# Mutating a nanobody against an Actinomycetes nucleotidyltransferase domain protein

The target is a nucleotidyltransferase domain-containing protein from Actinomycetes, possibly just one domain of it: MTGILSEAEITRIVGRIARLTDPDSVLIFGSYAKGRAEIRSDLDLLVVMPNGPLRWRPCDLEPLTSGSIIPVDVHIVTSEELTEYGAVRHHFLHSVLTTARTAYRRT

The starting nanobody, numbered sequentially along the chain: QVQLVESGGGLVRTGGSLRLSCAASGSIPAKVFMKWYRQAPGLQREWIATIVDPDDTDYASSVEGRFTGSRENEETVYLYLNNLEPEDTAVYYCEVLTVYNVEEYWGQGTQVTVSS

Computed backbone of the complex, before any changes:
């Protein structure tokens, strides 16, 4: 309603993504992860899939996020890619981990 | 598993300085992101700093130029708080985020109170 997603709304979005894709984890990064989201800030998500060929593209997840009052920006990587590039300074994945928090983890 | 203990909080006047420390123990993976957060009463937890290596640090704009993180070794990180203002009053938390498996470990927090 205010242009900022609540934790409950974020949990519902992430839950739908997790049920469809069965990832290892889903991370939030960016302004929501920093605790400083403003009106109309994007919700930034990183979907971390098991190693192997990726079956999902971000566009495949649009039906799960299109009802959101703000844009949801989804990125999809494998666990191997995150491990390999997460420690590489100046890589996008390093920048994700700088502020990231876990929103879902496979039990 | 990693256990984290924050220390160094206290009461300080506006304009004062403190040094917070975060000590990790247990089985620490080779590569981790050591982070600082704070939470003031009635507000959501705010990210303020991430320290990976001496030349690999990042700060929230609200504290950049006033707060400086440094990593003493693989187990200990400091956060130097300078030119403190009442708005900096909060419980300060240390977190370790592992690159492998993206595991999060949190400390219990240390209180910083800045008086006028």

All structures and binding outcomes here are computed, and none has been checked by experiment.

## Round 1

Evaluating F33Y/D55S/Y100R/N101H gives far weaker predicted binding than the starting design. In CDR1, F33 lies against the target's helical H94, L97 and T98. Tyrosine keeps those contacts and adds hydrogen bonds to H94 and the G86 backbone. S55 and H101 retain their backbone bonds to target R89 and R105, and position 100 still only grazes target T83. The contacts don't explain the drop.

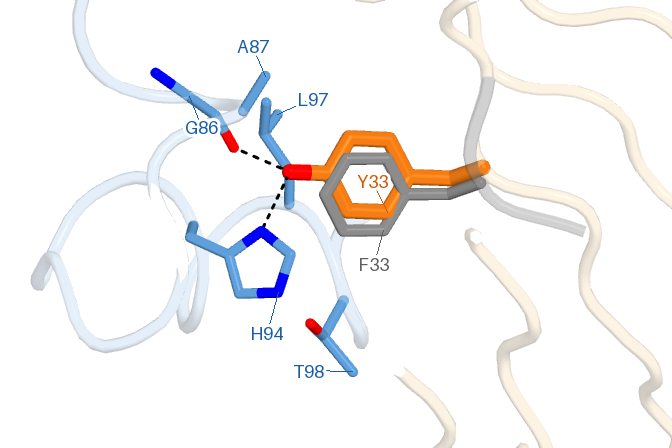
F33Y beside target G86, H94, L97 and T98, with the old side chain gray, the new one orange and target residues blue. Each close-up shows one of several predicted models, with close polar atoms joined by dashes; a bond that most other predictions lack is treated as absent in the text.

## Round 2

Engineered into the starting design, F33Y/V99I/Y100E/E103D is predicted to loosen binding. Y33 again bonds to the target's G86 backbone. In CDR3, I99 trades target G86 for A87, E100 stays peripheral, and D103 gains a salt bridge to target R105. Burying the tyrosine hydroxyl may cost more than its bond repays, but nothing isolates that effect.

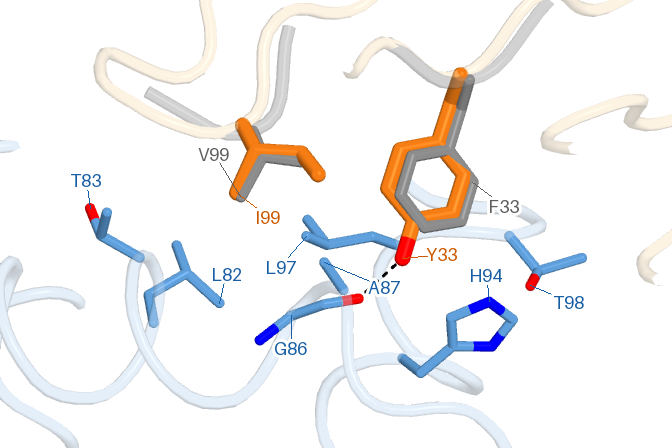
F33Y and V99I with target T83, G86, A87, H94 and L97.

## Round 3

Flagging K31L/V32N/L97F: probably tighter than the start in the model. K31 touched target A87, whereas leucine covers both A87 and T83, plausibly a better match for this uncharged helix face. In CDR3, the larger F97 keeps contact with target L97 and reaches L27 on a strand, extending the hydrophobic contact. N32 stays off the target.

Elsewhere, binder V99 picks up target L82, Y100 settles against T83, and E103 pairs with R105. Binder W47 loses a bond to the T98 backbone, and V102 slips off L27. The three mutations carry forward together as the current lead.

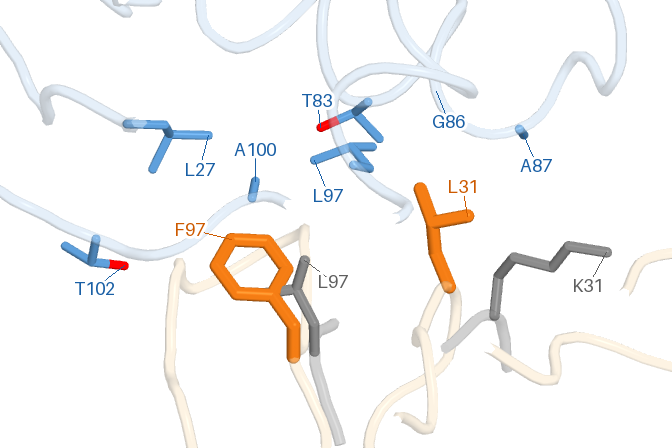
L97F and K31L with target L27, T83, A87 and L97.

## Round 4

Predicted binding after L31S/T50L/Y100F/E104N: sharply reduced, with no reliable docked structure. Serine gives up most of L31's nonpolar surface. In CDR2, leucine lacks the hydroxyl with which T50 can bond to the target's T98 backbone. F100 keeps its ring, while N104 removes the charge from a residue that bonded to target T102. Several losses could be adding up.

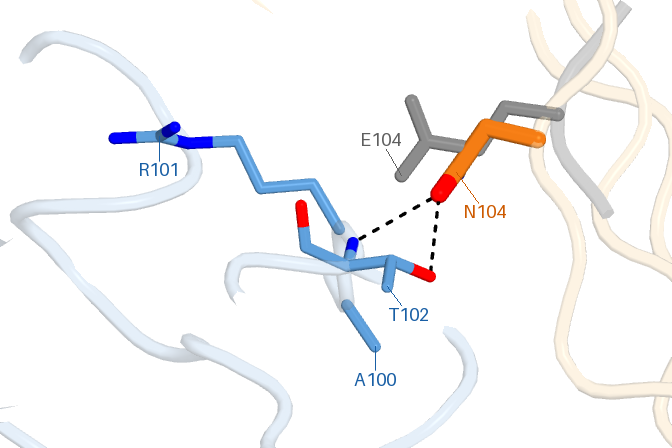
E104N near target A100, R101 and T102.

## Round 5

The F33Y/D55G/Y100K variant is predicted to bind far more weakly than the current lead. Y33 bonds to target G86 and H94 but no longer stacks against H94. G55 loses the backbone bond to target R89, perhaps because glycine makes CDR2 more flexible, and K100 leaves target T83. Binder V102 gains target S25, evidently too little to compensate.

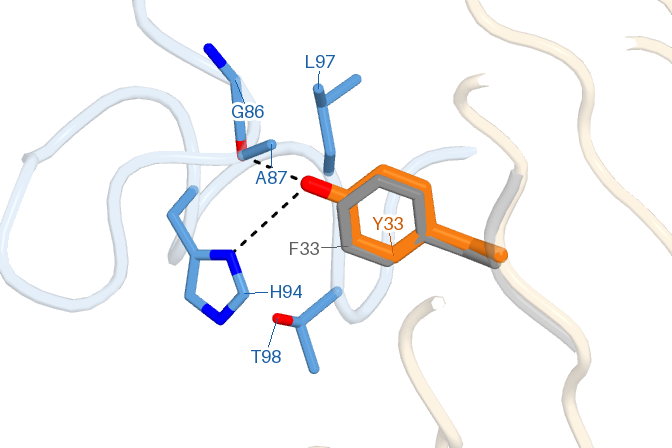
F33Y among target G86, A87, H94, L97 and T98.

## Round 6

Introducing L31I/F97Y/N101M/E104I greatly loosens modelled binding. The beta-branched I31 loses target T83 and A87, so hydrophobicity alone seems insufficient there. Y97 loses target L27, a greasy neighbor with nothing to offer a hydroxyl. M101 makes no lasting contact, and I104 touches target T102 without glutamate's hydrogen bonds. Binder V99 gains a backbone bond to T83 but leaves target L82 and L97, and the E103 salt bridge breaks.

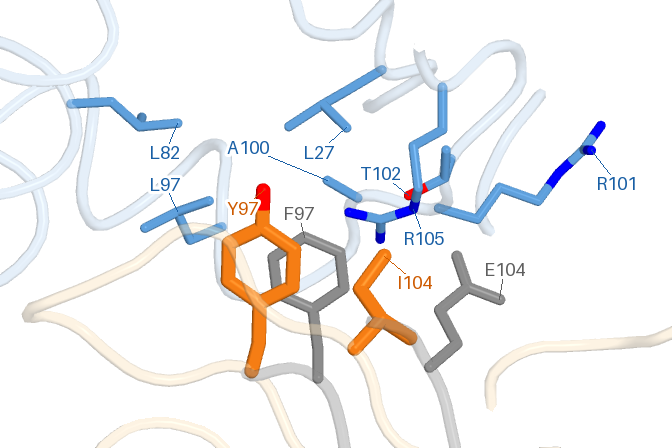
F97Y and E104I with target L27, L97, R101 and T102.

## Round 7

Next is L31F/F33G/V99H/E104Y, probably far looser than the current lead, since the prediction finds no convincing complex. Glycine strips away the central ring at 33, and polar histidine replaces a valine nestled among target L82, T83 and L97. Positions 31 and 104 both take on bulky rings. Any of these could disrupt the fit.

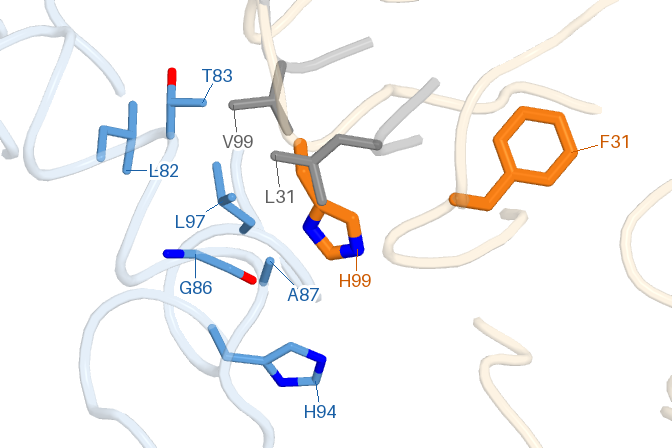
V99H and L31F near target L82, T83, A87 and L97.

## Round 8

With F33N/T50R/D55E, predicted binding falls steeply and the binder's placement is uncertain. Asparagine is a small, polar substitute for the ring covering target H94, L97 and T98. Arginine may be too long for T50's spot against T98. E55 keeps its charge and looks the mildest change.

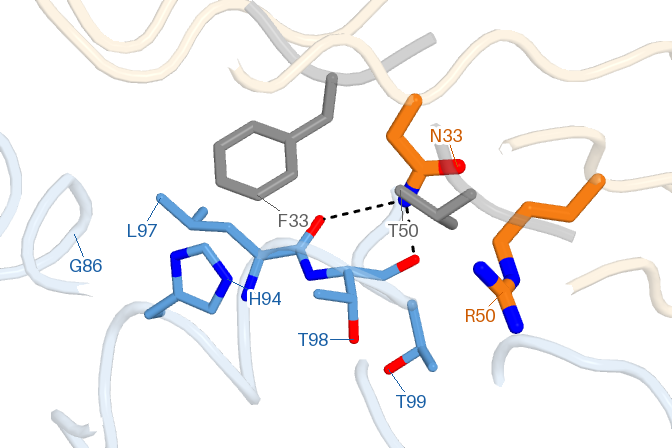
F33N and T50R near target H94, L97 and T98.

## Round 9

T50P/F97L/Y100L/E104G gives a binder with much weaker computed binding than the current lead. Proline loses the hydrogen bond to target T98, and glycine loses those to T102. Binder L97 shifts from target L27 and L97 to A100, while L100 only brushes T83. The interface seems to slide: binder D58 gains a salt bridge with target K34, but W47 loses its backbone bond to that residue.

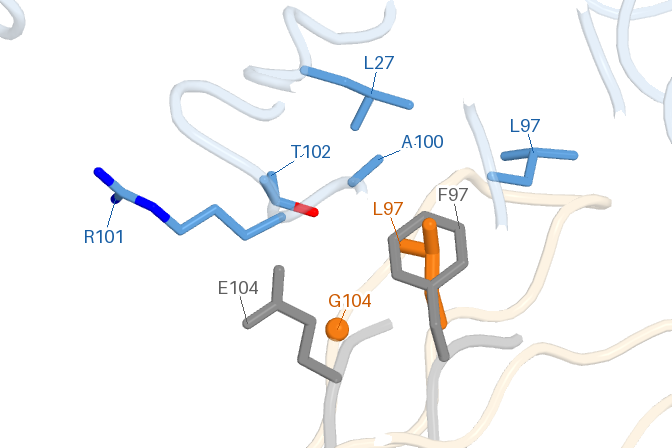
F97L and E104G with target L27, L97, A100 and T102.

## Round 10

Built into the current lead, L31K/F33A/D55F/V99A is predicted to weaken binding severely, leaving no dependable model of the complex. Alanines at 33 and 99 likely hollow out the packing around target L97. Lysine restores a charge beside target A87, and F55 removes an acid near target R89.

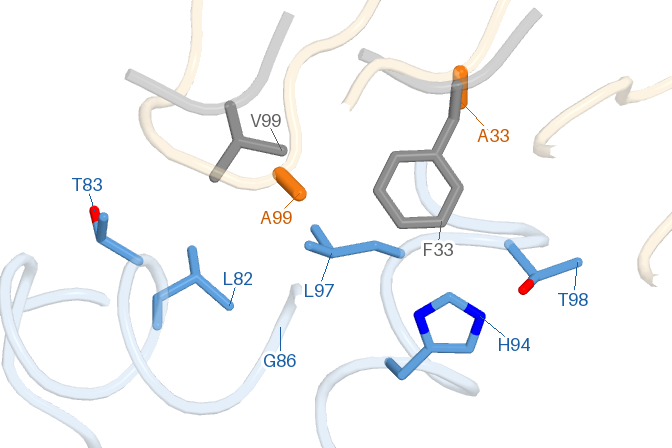
V99A and F33A near target L82, T83, H94 and L97.

## Round 11

Flagging F33Y/D55F/V102M/E104V: expected to be far looser, with no settled binding mode. Valine cannot reproduce E104's side-chain bonding to target T102, F55 puts a ring beside charged R89, and M102 lengthens a residue that had only skimmed the target's strands. F33Y again appears in a losing set, though never alone.

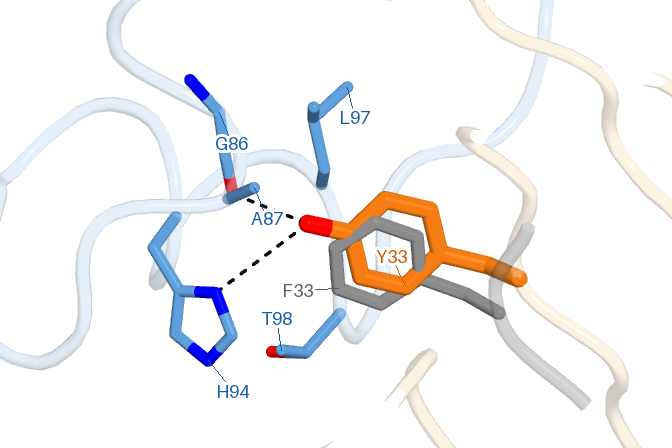
F33Y near target G86, H94, L97 and T98.

## Round 12

Modelled binding after F33Y/K35V/T50W: greatly reduced, and no trustworthy docking emerges. Binder K35 in CDR1 donates hydrogen bonds to the backbone of target L97 and A100, where a helix ends. An amine suits the exposed carbonyls at such a spot, and valine has none to offer. Tryptophan at 50 probably also crowds target T98.

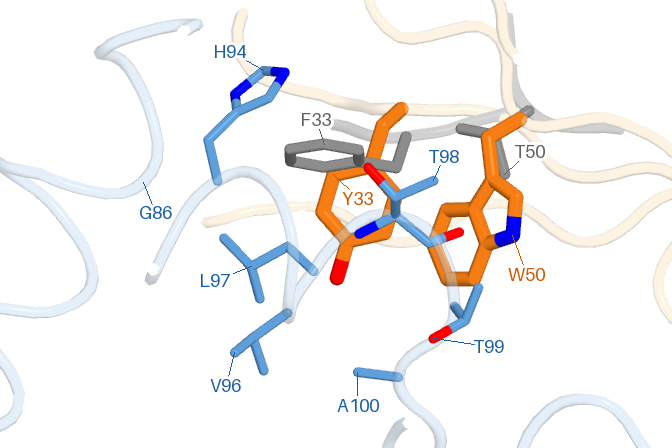
F33Y and T50W, laid onto the earlier design's pose, with target H94, L97, T98 and T99.

## Round 13

Evaluated next, M34F/D53T/N101R/V102L is predicted to bind more strongly than the current lead. Where V102 merely skimmed the target's strands, leucine rests against D24, S25 and V48, probably thanks to its longer reach. Both L102 and R101 bond through their backbones to target R105, restoring links seen in the starting design.

F34 and T53 make no lasting target contact, although binder D56 gains a salt bridge with target R89. Credit belongs to the whole set, which becomes the current lead.

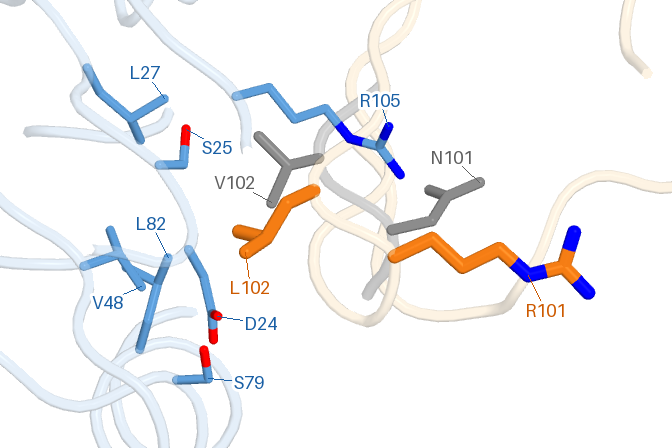
V102L and N101R with target D24, S25, V48 and R105.

## Round 14

Adding I28L/A30S/T57I/Y100K tightens predicted binding, and all four carry forward. The contacts don't show why. Positions 28 and 30 in CDR1 and 57 in CDR2 stay off the target, and K100 touches target T83 less than tyrosine did. An effect on loop shape is possible. Y100K was also in round 5's losing set, a reminder that a group's result says little about any one member.

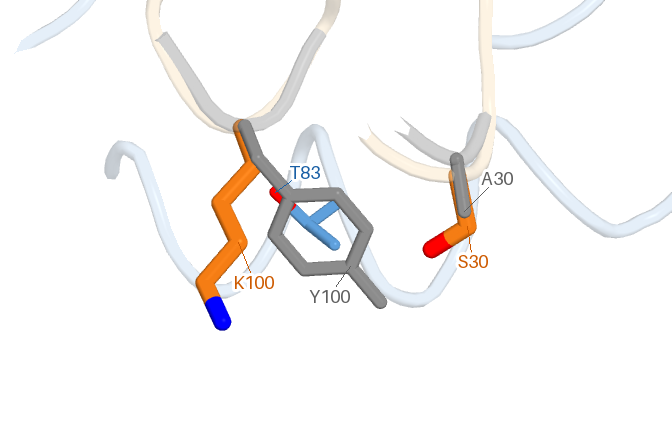
Y100K and A30S, with target T83.

## Round 15

The model marks F33M/D55L/F97L/E103Y as probably far looser than the current lead. M33 loses target T98, binder L97 loses target L27, and Y103 trades the salt bridge to R105 for simple contact. L55 keeps its backbone bond to R89. Binder L31 also lifts off its helix, despite small gains elsewhere. Flexible aliphatic chains may fill this surface less well than the two phenylalanines.

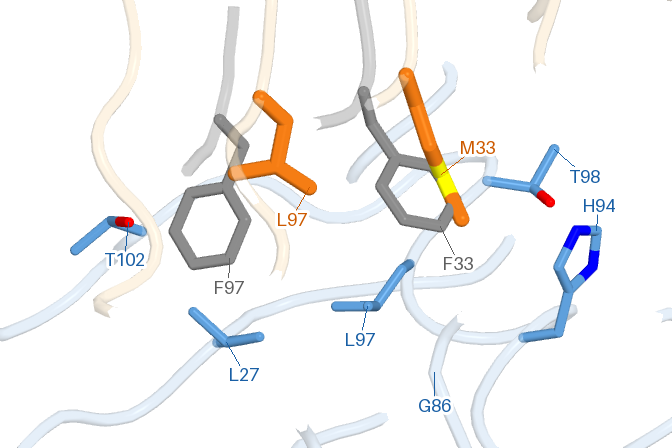
F33M and F97L with target L27, H94, L97 and T98.

## Round 16

After T50K/D56Y/D58L/R101Y, computed binding is much reduced, and the complex cannot be placed with confidence. Tyrosine removes the D56 carboxylate that pairs with target R89 and bonds to H94. K50 and L58 alter the CDR2 residues that meet target T98. R101 bonded through its backbone, so its replacement is harder to judge.

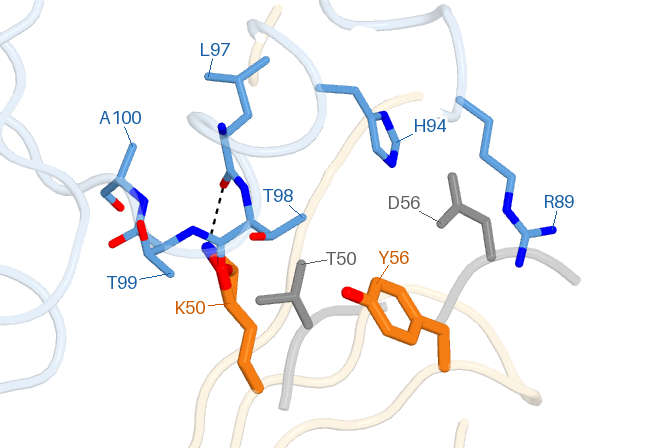
T50K and D56Y near target R89, H94 and T98.

## Round 17

L31F/T50Q/D56E is predicted to bind far more weakly than the current lead. F31 keeps target A87 but loses T83 and G86. Q50 touches target T98 without threonine's hydrogen bond, and binder D58 and F97 lose target T98 and L27, respectively. E56 preserves the interactions with R89 and H94, which points tentatively to the other two mutations.

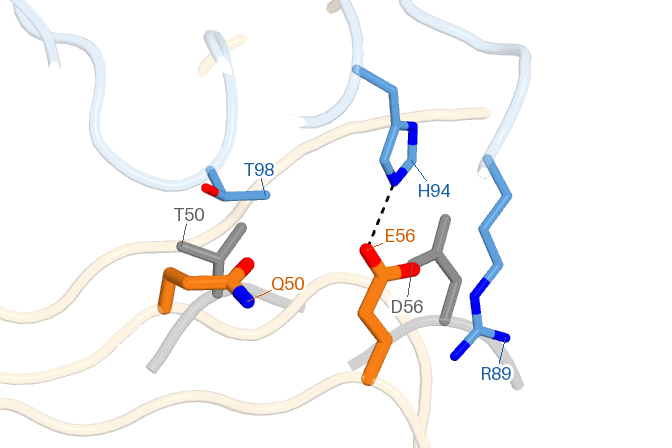
D56E and T50Q with target R89, H94 and T98.

## What this target wants

The best design comes from round 14 and includes the mutations of rounds 3 and 13: QVQLVESGGGLVRTGGSLRLSCAASGSLPSLNFFKWYRQAPGLQREWIATIVTPDDIDYASSVEGRFTGSRENEETVYLYLNNLEPEDTAVYYCEVFTVKRLEEYWGQGTQVTVSS

Its interface is confidently modelled, and its predicted binding is far better than the start's.

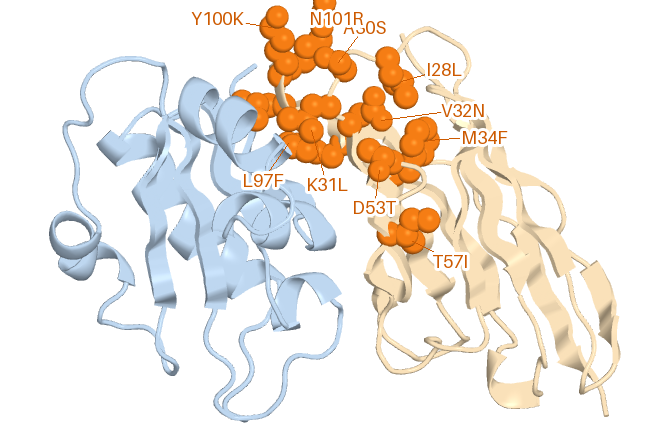
The final complex, with the target pale blue, the binder pale orange and side chains that differ from the start as orange spheres.

The predictions favor a closely fitted nonpolar center. Binder F33, F97 and V99 surround target L97, with F97 reaching L27. Binder L31 covers target T83, G86 and A87, and L102 reaches V48 on the strands.

Around that center, they favor matched polar groups. Binder K35 supplies an amine and T50 a compact hydroxyl for the target's backbone near T98. Acidic binder residues face target arginines: D56 with R89, E103 with R105 and framework E46 with R36. Binder E104 bonds to target T102, and framework W47 lies against target K34 and T99. Binder positions 55, 101 and 102 hydrogen bond through their backbones, so loop shape probably matters there.

Every variant that replaced F33, T50 or E104 fared worse in the predictions, including those where Y33 added hydrogen bonds. So did those that changed L31, F97 or V99. The model therefore argues against hollowing out the center, adding polar groups to it, or crowding T98. Because mutations always came in groups, these preferences are inferences rather than single-residue results.